A nanobody against a plant 3'(2'),5'-bisphosphate nucleotidase

A glutamate, set between a histidine and an arginine on a helix, marks this site on a 3'(2'),5'-bisphosphate nucleotidase from Pentapetalae. Beside the helix lie a strand and a glycine-rich loop. The binder was a 123-residue nanobody, numbered sequentially along its chain. All structures here were computer models, and every binding outcome was predicted from them rather than measured.

Target sequence: MEPLHRKNKPISWLKSAIPVRVSSVDNPALATFCEPVEKSNSSHSFTAGLAHSVGLRKEPLRVYSMVKYAAIARGDAEIFMKFARTGYKEKIWDHAAGVIIIEKAGGVVTDAGGSRLDFSKGMFLEDLDRGIIACCGAKLHERIVGAVDASWNSSSL

Starting nanobody: QVQLQESGGGLVQAGGSLRLSCTASGRTDYVLSSGWFRQAPGKDREFVAAIRWYLGKTDNAGSVKGRFTISRDNAKNTVYLQMNSLKPEDTAVYYCAASNSYKIREERLYLYWGQGTQVTVSS

Computed backbone of the complex, before any changes:
């Protein structure tokens, strides 16, 4: 049971403000991206270069995996990016609930190639293209995926 | 479920123009891109043009570049193919398709298809 103390705001206070929903920011210069703190699960140098190429000006928010989709759902960040190492397999339980929350709130989640995630293939996300990109809205999401296409093609040569 | 309805096909003389429309209904919140494909009698279906829904980035097959323009009206969930300078070689059934991917040239990723509309270009 959670402590009953003043750190936990009553549910009625949250309902009396506005519905929780993703940020409406679609200007890259005003957007904040988040990424895993674990360097083994993300190349921070690649995401920094990608952020620069898209025009993101704000410093990244580095989060543990439990926070990633919640940060977008609350509006603390507009973008989540994760580019897994070759051979890493994403487990469905790390993603399924968060993806639903983001999509219901008006956001978009795909792999880095721009295809939506497929949760029907067992405990791992199979056929995942390079990584995962989640955004608060579709315009920003499309910009990020487009920048990945440009960066990945040049770096693979 | 996404349903796609094409319209605007017909008979036109060479050099003429047609505008095809494709209206999407149903679970369109999952759609990320739309495309037009065509199939002439006795030939394989081929890519014509595609558009990413939200920023409007487009791609055209080389054979129609400069003559066909794909566009989208976000408010109406409708994609258009403006076909100018039509040639008899453009005669085909034109299919609208929708995808939940930004990979707009990959036909296999288009999950929803219209019934097709006939375009006939007479010489």
């Amino acid at each position: 049971m959670e402590p009953l103390h003043r750190k936990n705001k009553p549910i009625s206070w949250l309902k009396s403000a506005i519905p929780v929903r993703v940020s409406s920011v679609d200007n890259p210069a005003l957007a904040t991206f988040c990424e895993p703190v674990e360097k083994s699960n993300s190349s921070h140098s690649f995401t920094a270069g990608l952020a620069h190429s898209v025009g993101l000006r704000k410093e990244p928010l580095r989060v543990y995996s439990m926070v990633k989709y919640a940060a977008i759902a609350r509006g603390d960040a507009e973008i989540f990016m994760k580019f897994a190492r070759t051979g890493y397999k994403e487990k469905i339980w790390d993603h399924a609930a968060g993806v639903i929350i983001i999509e219901k709130a008006g956001g978009v989640v795909t792999d880095a190639g721009g295809s939506r995630l497929d949760f029907s293939k067992g405990m791992f996300l199979e056929d995942l293209d390079r990584g995962i990109i989640a955004c608060c809205g579709a315009k920003l999401h499309e910009r990020i995926v487009g920048a990945v296409d440009a960066s990945w093609n040049s770096s693979s040569l | 479920q996404v349903q796609l309805q094409e319209s605007g096909g017909g008979l036109v003389q060479a050099g003429g123009s047609l505008r095809l429309s494709c209206t999407a209904s149903g679970r369109t919140d999952y759609v990320l891109s739309s495309g037009w494909f065509r199939q002439a009698p006795g030939k394989d279906r081929e890519f014509v043009a595609a558009i990413r829904w939200y920023l409007g980035k487009t791609d055209n097959a080389g054979s129609v570049k400069g003559r066909f323009t794909i566009s989208r009206d976000n408010a109406k969930n409708t994609v258009y193919l403006q076909m100018n300078s039509l040639k008899p070689e453009d005669t085909a059934v034109y299919y609208c398709a929708a995808s939940n991917s930004y990979k707009i040239r990959e036909e296999r990723l288009y999950l929803y298809w219209g019934q097709g509309t006939q375009v006939t270009v007479s010489s």

Each design was made from the best one so far, called the reference, and compared with it. Substitutions always refer to the nanobody.

The first design made K57S in CDR2. The starting nanobody, the initial reference, had no reliable placement on the target, so Lys57 had no known partners. Predicted affinity was neither gained nor lost. The variant was also unplaced, and the reference stayed.

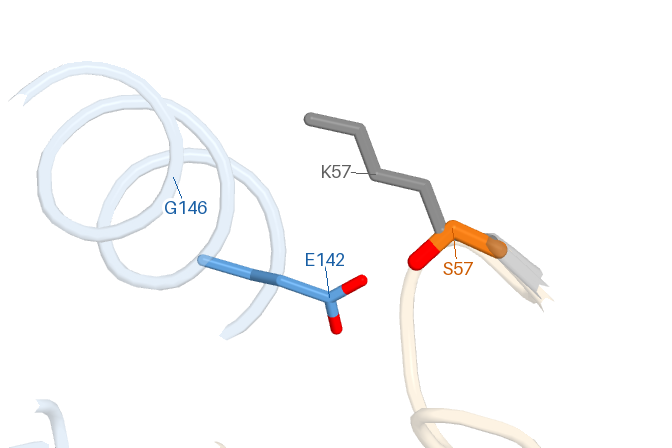
K57S near target Glu142 and Gly146, with the old side chain gray, the new one orange and target residues blue. The close-ups each come from a single predicted structure, whose polar contacts are dashed; some don't hold up in repeat predictions, and the text doesn't count them.

The next design combined K57R with K103V and L109S in CDR3, all at positions without established contacts. It was predicted to bind less tightly than the reference. With no dependable model of the complex, the loss could not be traced to any one substitution.

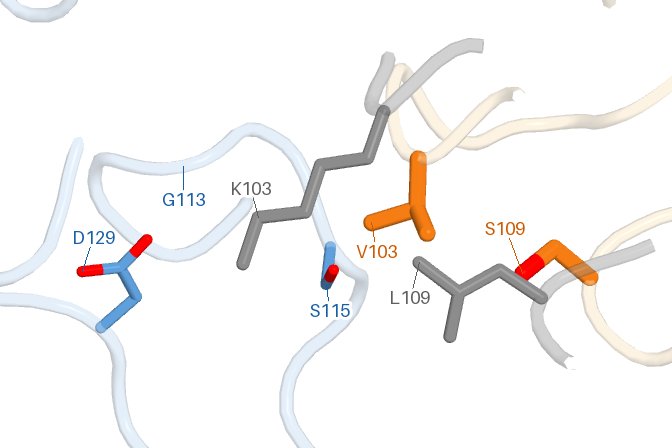
K103V and L109S with target Gly113, Ser115 and Asp129.

R52Y and L55F in CDR2 were tried with Y102R in CDR3, again with the original partners unknown. Predicted binding went down. The nanobody still had no settled position, leaving no contacts to explain why.

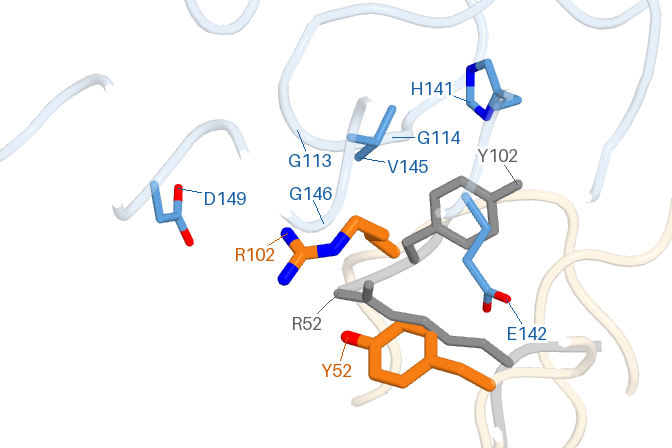
Y102R and R52Y with target residues including Gly114, His141, Glu142 and Val145.

L32A shortened a CDR1 leucine whose surroundings were likewise undefined. The computed verdict was unfavorable. Losing hydrophobic surface may have mattered, but the uncertain model could not show this.

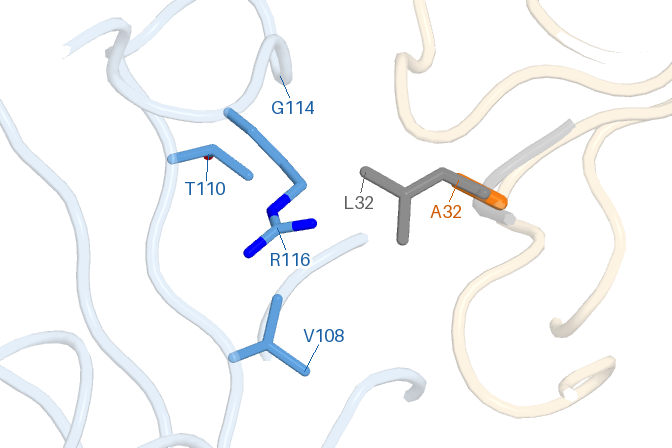
L32A with target Val108, Thr110, Gly114 and Arg116.

R52K exchanged the CDR2 arginine, which had no assignable contacts, for lysine. Predicted binding was far better, and this design became the reference. The nanobody now took a defined position, with Lys52 resting against target Glu142. Both residues are positive, so the benefit probably came from shape: lysine may have fitted where arginine's broad guanidinium group did not.

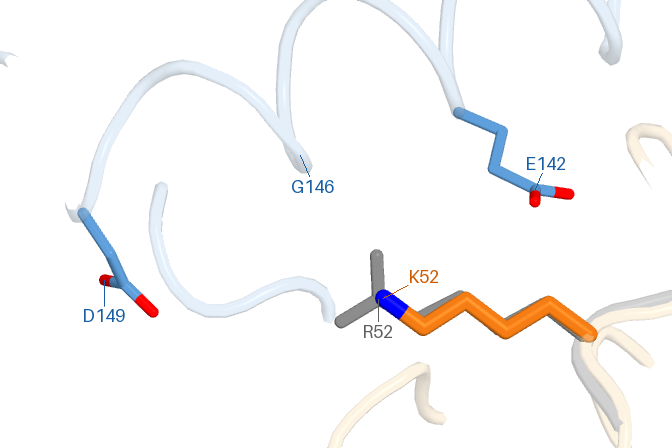
R52K with target Glu142, Gly146 and Asp149.

Y30R replaced a CDR1 tyrosine that lay against target Arg116 and hydrogen-bonded to it through backbone. Modeled affinity was neither raised nor lowered, so the substitution was not kept. Arg30 retained those contacts and added a salt bridge to target Glu103, but also brought positive charge close to Arg116. The attraction and repulsion may have canceled.

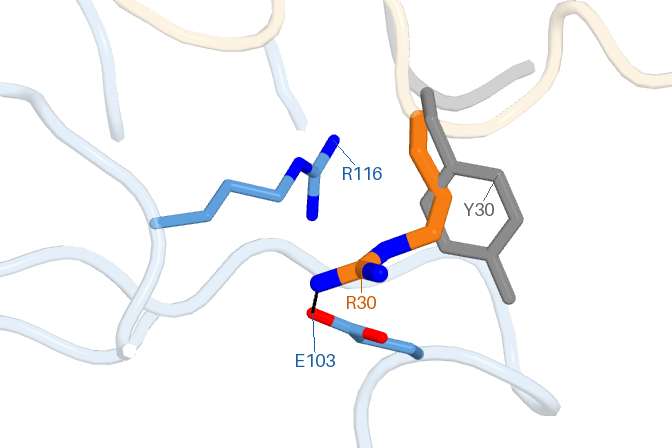
Y30R with target Glu103 and Arg116.

L55A, N100Y and Y102V were then made together. Leu55 had covered target Lys139, Glu142 and Arg143, with a backbone hydrogen bond to Glu142, and Asn100 had touched Arg116. Tyr102 had paired backbones with target Gly114 and packed against it, His141, Glu142 and Val145. Much predicted affinity was lost, along with any reliable placement. Shrinking two broadly packed side chains was a plausible cause, though the tyrosine at 100 could also have contributed.

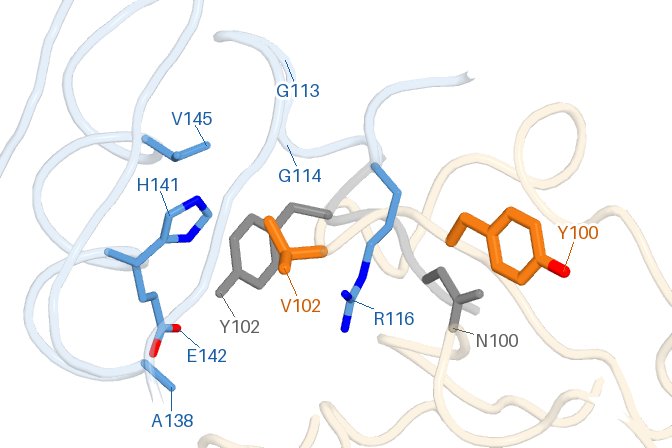
Y102V and N100Y with target residues including Gly114, Arg116, His141 and Val145.

N100E put an acid in place of the asparagine beside target Arg116. This variant was expected to bind less tightly than the reference, even though Glu100 kept the packing and formed a salt bridge with Arg116. The contacts did not explain the decline, although exposed ion pairs often fail to repay the cost of shedding water.

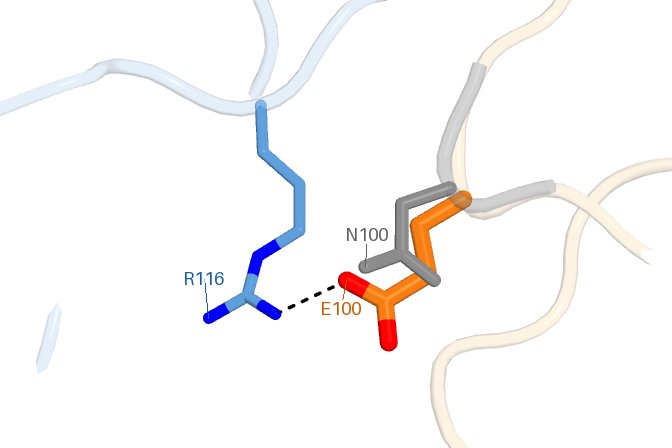
N100E with target Arg116.

Another design joined D29S to Y30R and N100E. Asp29 had only grazed target Arg116, while Tyr30 and Asn100 had packed against it. Predicted binding went up, and all three substitutions entered the reference. Ser29 still only grazed Arg116, Arg30 bridged to Glu103, and Glu100 brushed target Gly114, Ser115 and Arg116 without a salt bridge. Neither Y30R nor N100E had helped alone, so the gain seemed to need D29S or the combination, perhaps because removing one acid offset adding another.

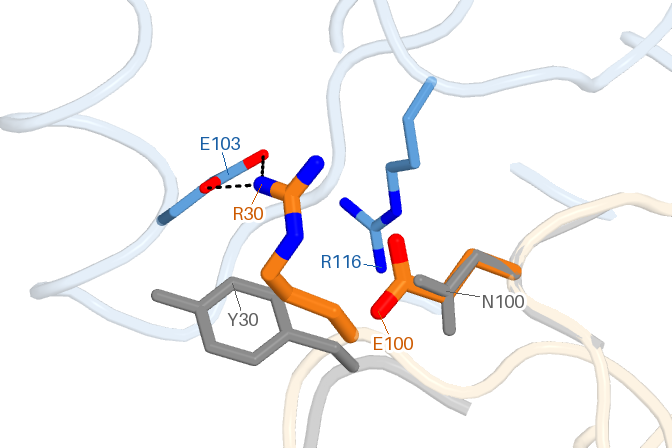
Y30R and N100E with target Glu103 and Arg116.

R30Y, Y54S and S101E altered all three CDRs. Arg30 had contacted target Glu103 and Arg116, and Ser101 had hydrogen-bonded to Ser115. Tyr54 had lain against target Ala138 and Lys139, with a backbone hydrogen bond to Glu142. The computed verdict was strongly unfavorable, and the model no longer placed the nanobody with confidence. Tyrosine had been tolerated at 30 earlier, so losing the ring at 54 or crowding position 101 seemed likelier causes.

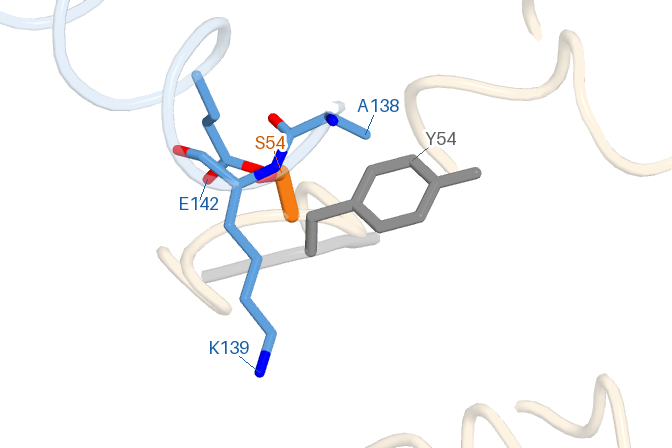
Y54S, laid onto the earlier design's pose, with target Ala138, Lys139 and Glu142.

Y102N changed only the tyrosine that spanned target Gly114, His141, Glu142 and Val145, and in this reference also hydrogen-bonded to His141. Predicted binding was far worse. Asn102 kept the backbone pairing with Gly114 but lost the other contacts, and neighboring Ser101 no longer packed against target Ser115. Backbone pairing alone was apparently insufficient, and the large aromatic side chain probably held the target's loop and helix against CDR3.

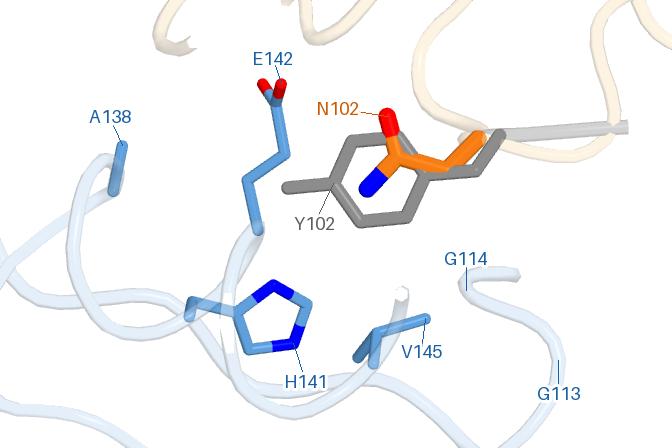
Y102N with target residues including Gly114, His141, Glu142 and Val145.

K52Y, Y102T and K103H replaced the lysine against target Glu142, the same spanning tyrosine, and a lysine that touched target Gly113 and formed a salt bridge with Asp129. Modeled affinity was greatly lowered, and no dependable arrangement remained. Losing the ring at 102 might have been enough, given Y102N, but the three effects could not be separated.

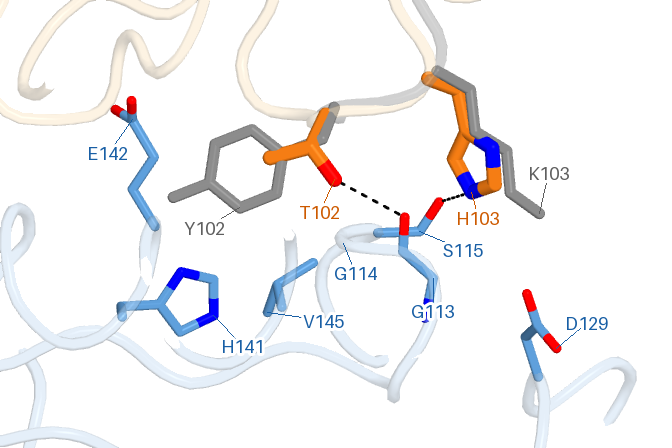
Y102T and K103H with target residues including Gly113, Asp129, His141 and Val145.

S34M, K52S and L111R came next. Lys52 had rested on target Glu142, while Ser34 and Leu111 had made no lasting target contact. Predicted affinity was gained, and this design became the reference. Ser52 hydrogen-bonded to Glu142, whereas Met34 and Arg111 stayed off the interface. Elsewhere, Leu32 and Tyr54 reached target Val108, and Glu100 paired backbones with Arg116. The smaller serine may have let the nanobody sit closer, though indirect effects of the other two substitutions were also possible.

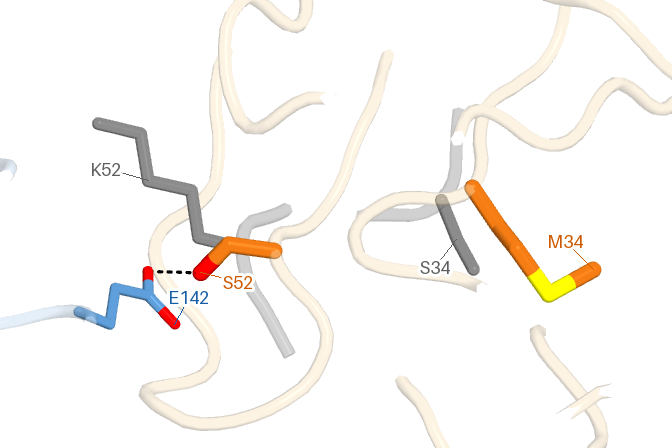
K52S and S34M with target Glu142.

S52H, Y54W and Y102F changed the serine bonded to target Glu142 and both tyrosines on the helix, Tyr54 at Ala138 and Lys139 and Tyr102 at His141 and Val145. The variant was predicted to bind far less tightly and could not be placed reliably. Extra bulk at 52 and 54 may have crowded the helix, or the hydroxyl at 102 may have been missed.

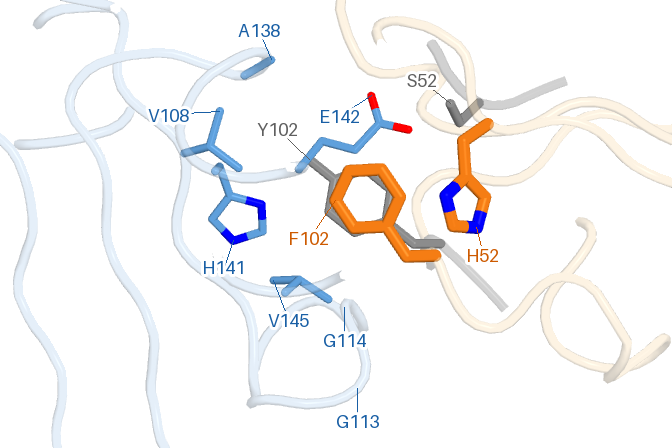
Y102F and S52H with target residues including Val108, His141, Glu142 and Val145.

R30V, S52A and L55E replaced the arginine bridging to target Glu103, the serine bonded to Glu142, and the leucine across Lys139, Glu142 and Arg143. Predicted binding went down sharply, leaving the arrangement uncertain. Valine and alanine could not supply the former polar side-chain contacts, and an acid at 55 might have been repelled by Glu142 despite the basic residues nearby.

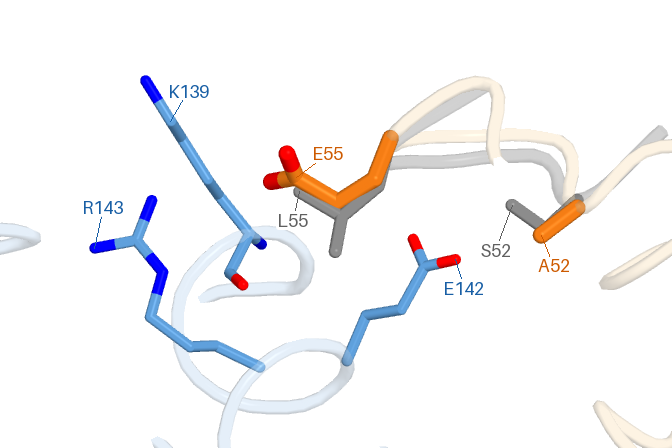
L55E and S52A with target Lys139, Glu142 and Arg143.

R30Q, Y102F and K103V changed the residues that formed salt bridges with target Glu103 and Asp129, plus the tyrosine between Gly114 and the helix. The computed verdict was strongly unfavorable, with no trustworthy placement. Lost charge pairing was a plausible cause, but Y102F was never tested alone and could have shared responsibility.

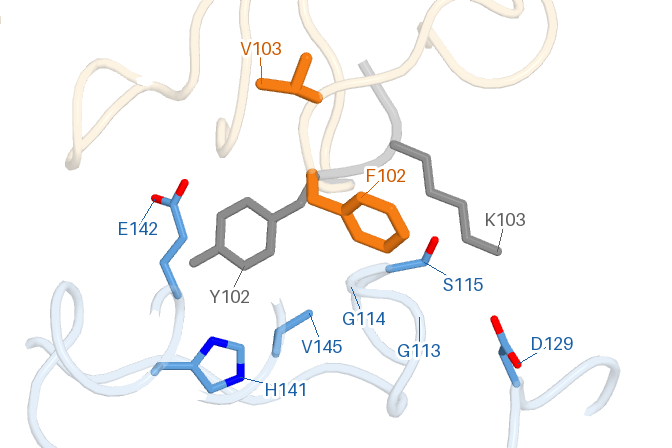
Y102F and K103V, laid onto the earlier design's pose, with target residues including Gly113, Asp129 and His141.

The best design overall carried D29S, Y30R, S34M, R52S (by way of lysine), N100E and L111R. Its predicted binding was far better than that of the starting nanobody, and its interface was modeled with moderate confidence.

Final nanobody: QVQLQESGGGLVQAGGSLRLSCTASGRTSRVLSMGWFRQAPGKDREFVAAISWYLGKTDNAGSVKGRFTISRDNAKNTVYLQMNSLKPEDTAVYYCAASESYKIREERLYRYWGQGTQVTVSS

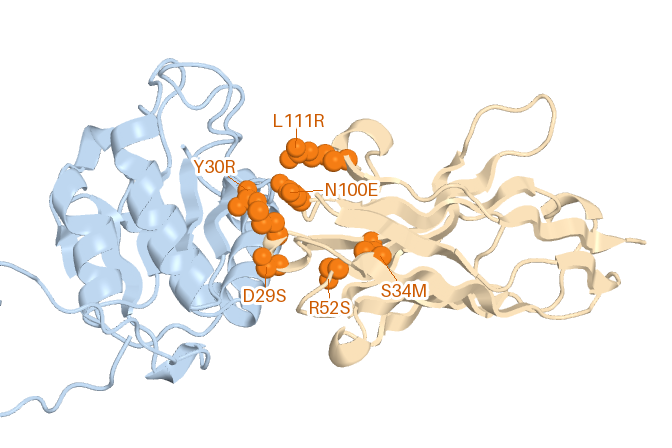
The whole final complex, with the target pale blue, the nanobody pale orange and side chains that differ from the start as orange spheres.

The predictions favored a binder that gripped both the target's Glu142 helix and its Gly113 to Arg116 loop. The clearest evidence supported tyrosine at nanobody position 102, spanning Gly114, His141, Glu142 and Val145. At 52, facing target Glu142, they favored lysine over arginine, and a small hydrogen-bonding serine in the best combination. Nanobody Tyr54 and Leu55 supplied broad packing on the helix, and Leu32 covered target Val108 and Arg116.

Along the loop, the favored nanobody had a small polar Ser101 at target Ser115 and a positive Lys103 at Asp129. Ser29, Arg30 and Glu100 surrounded target Arg116, with Arg30 reaching Glu103, and were supported only as a set. The predictions argued against shrinking Tyr102 or assuming that an added salt bridge would help. Less certainly, since these changes came in groups, they also argued against rings at 52, replacing Tyr54 or Leu55, and removing the charge at 103.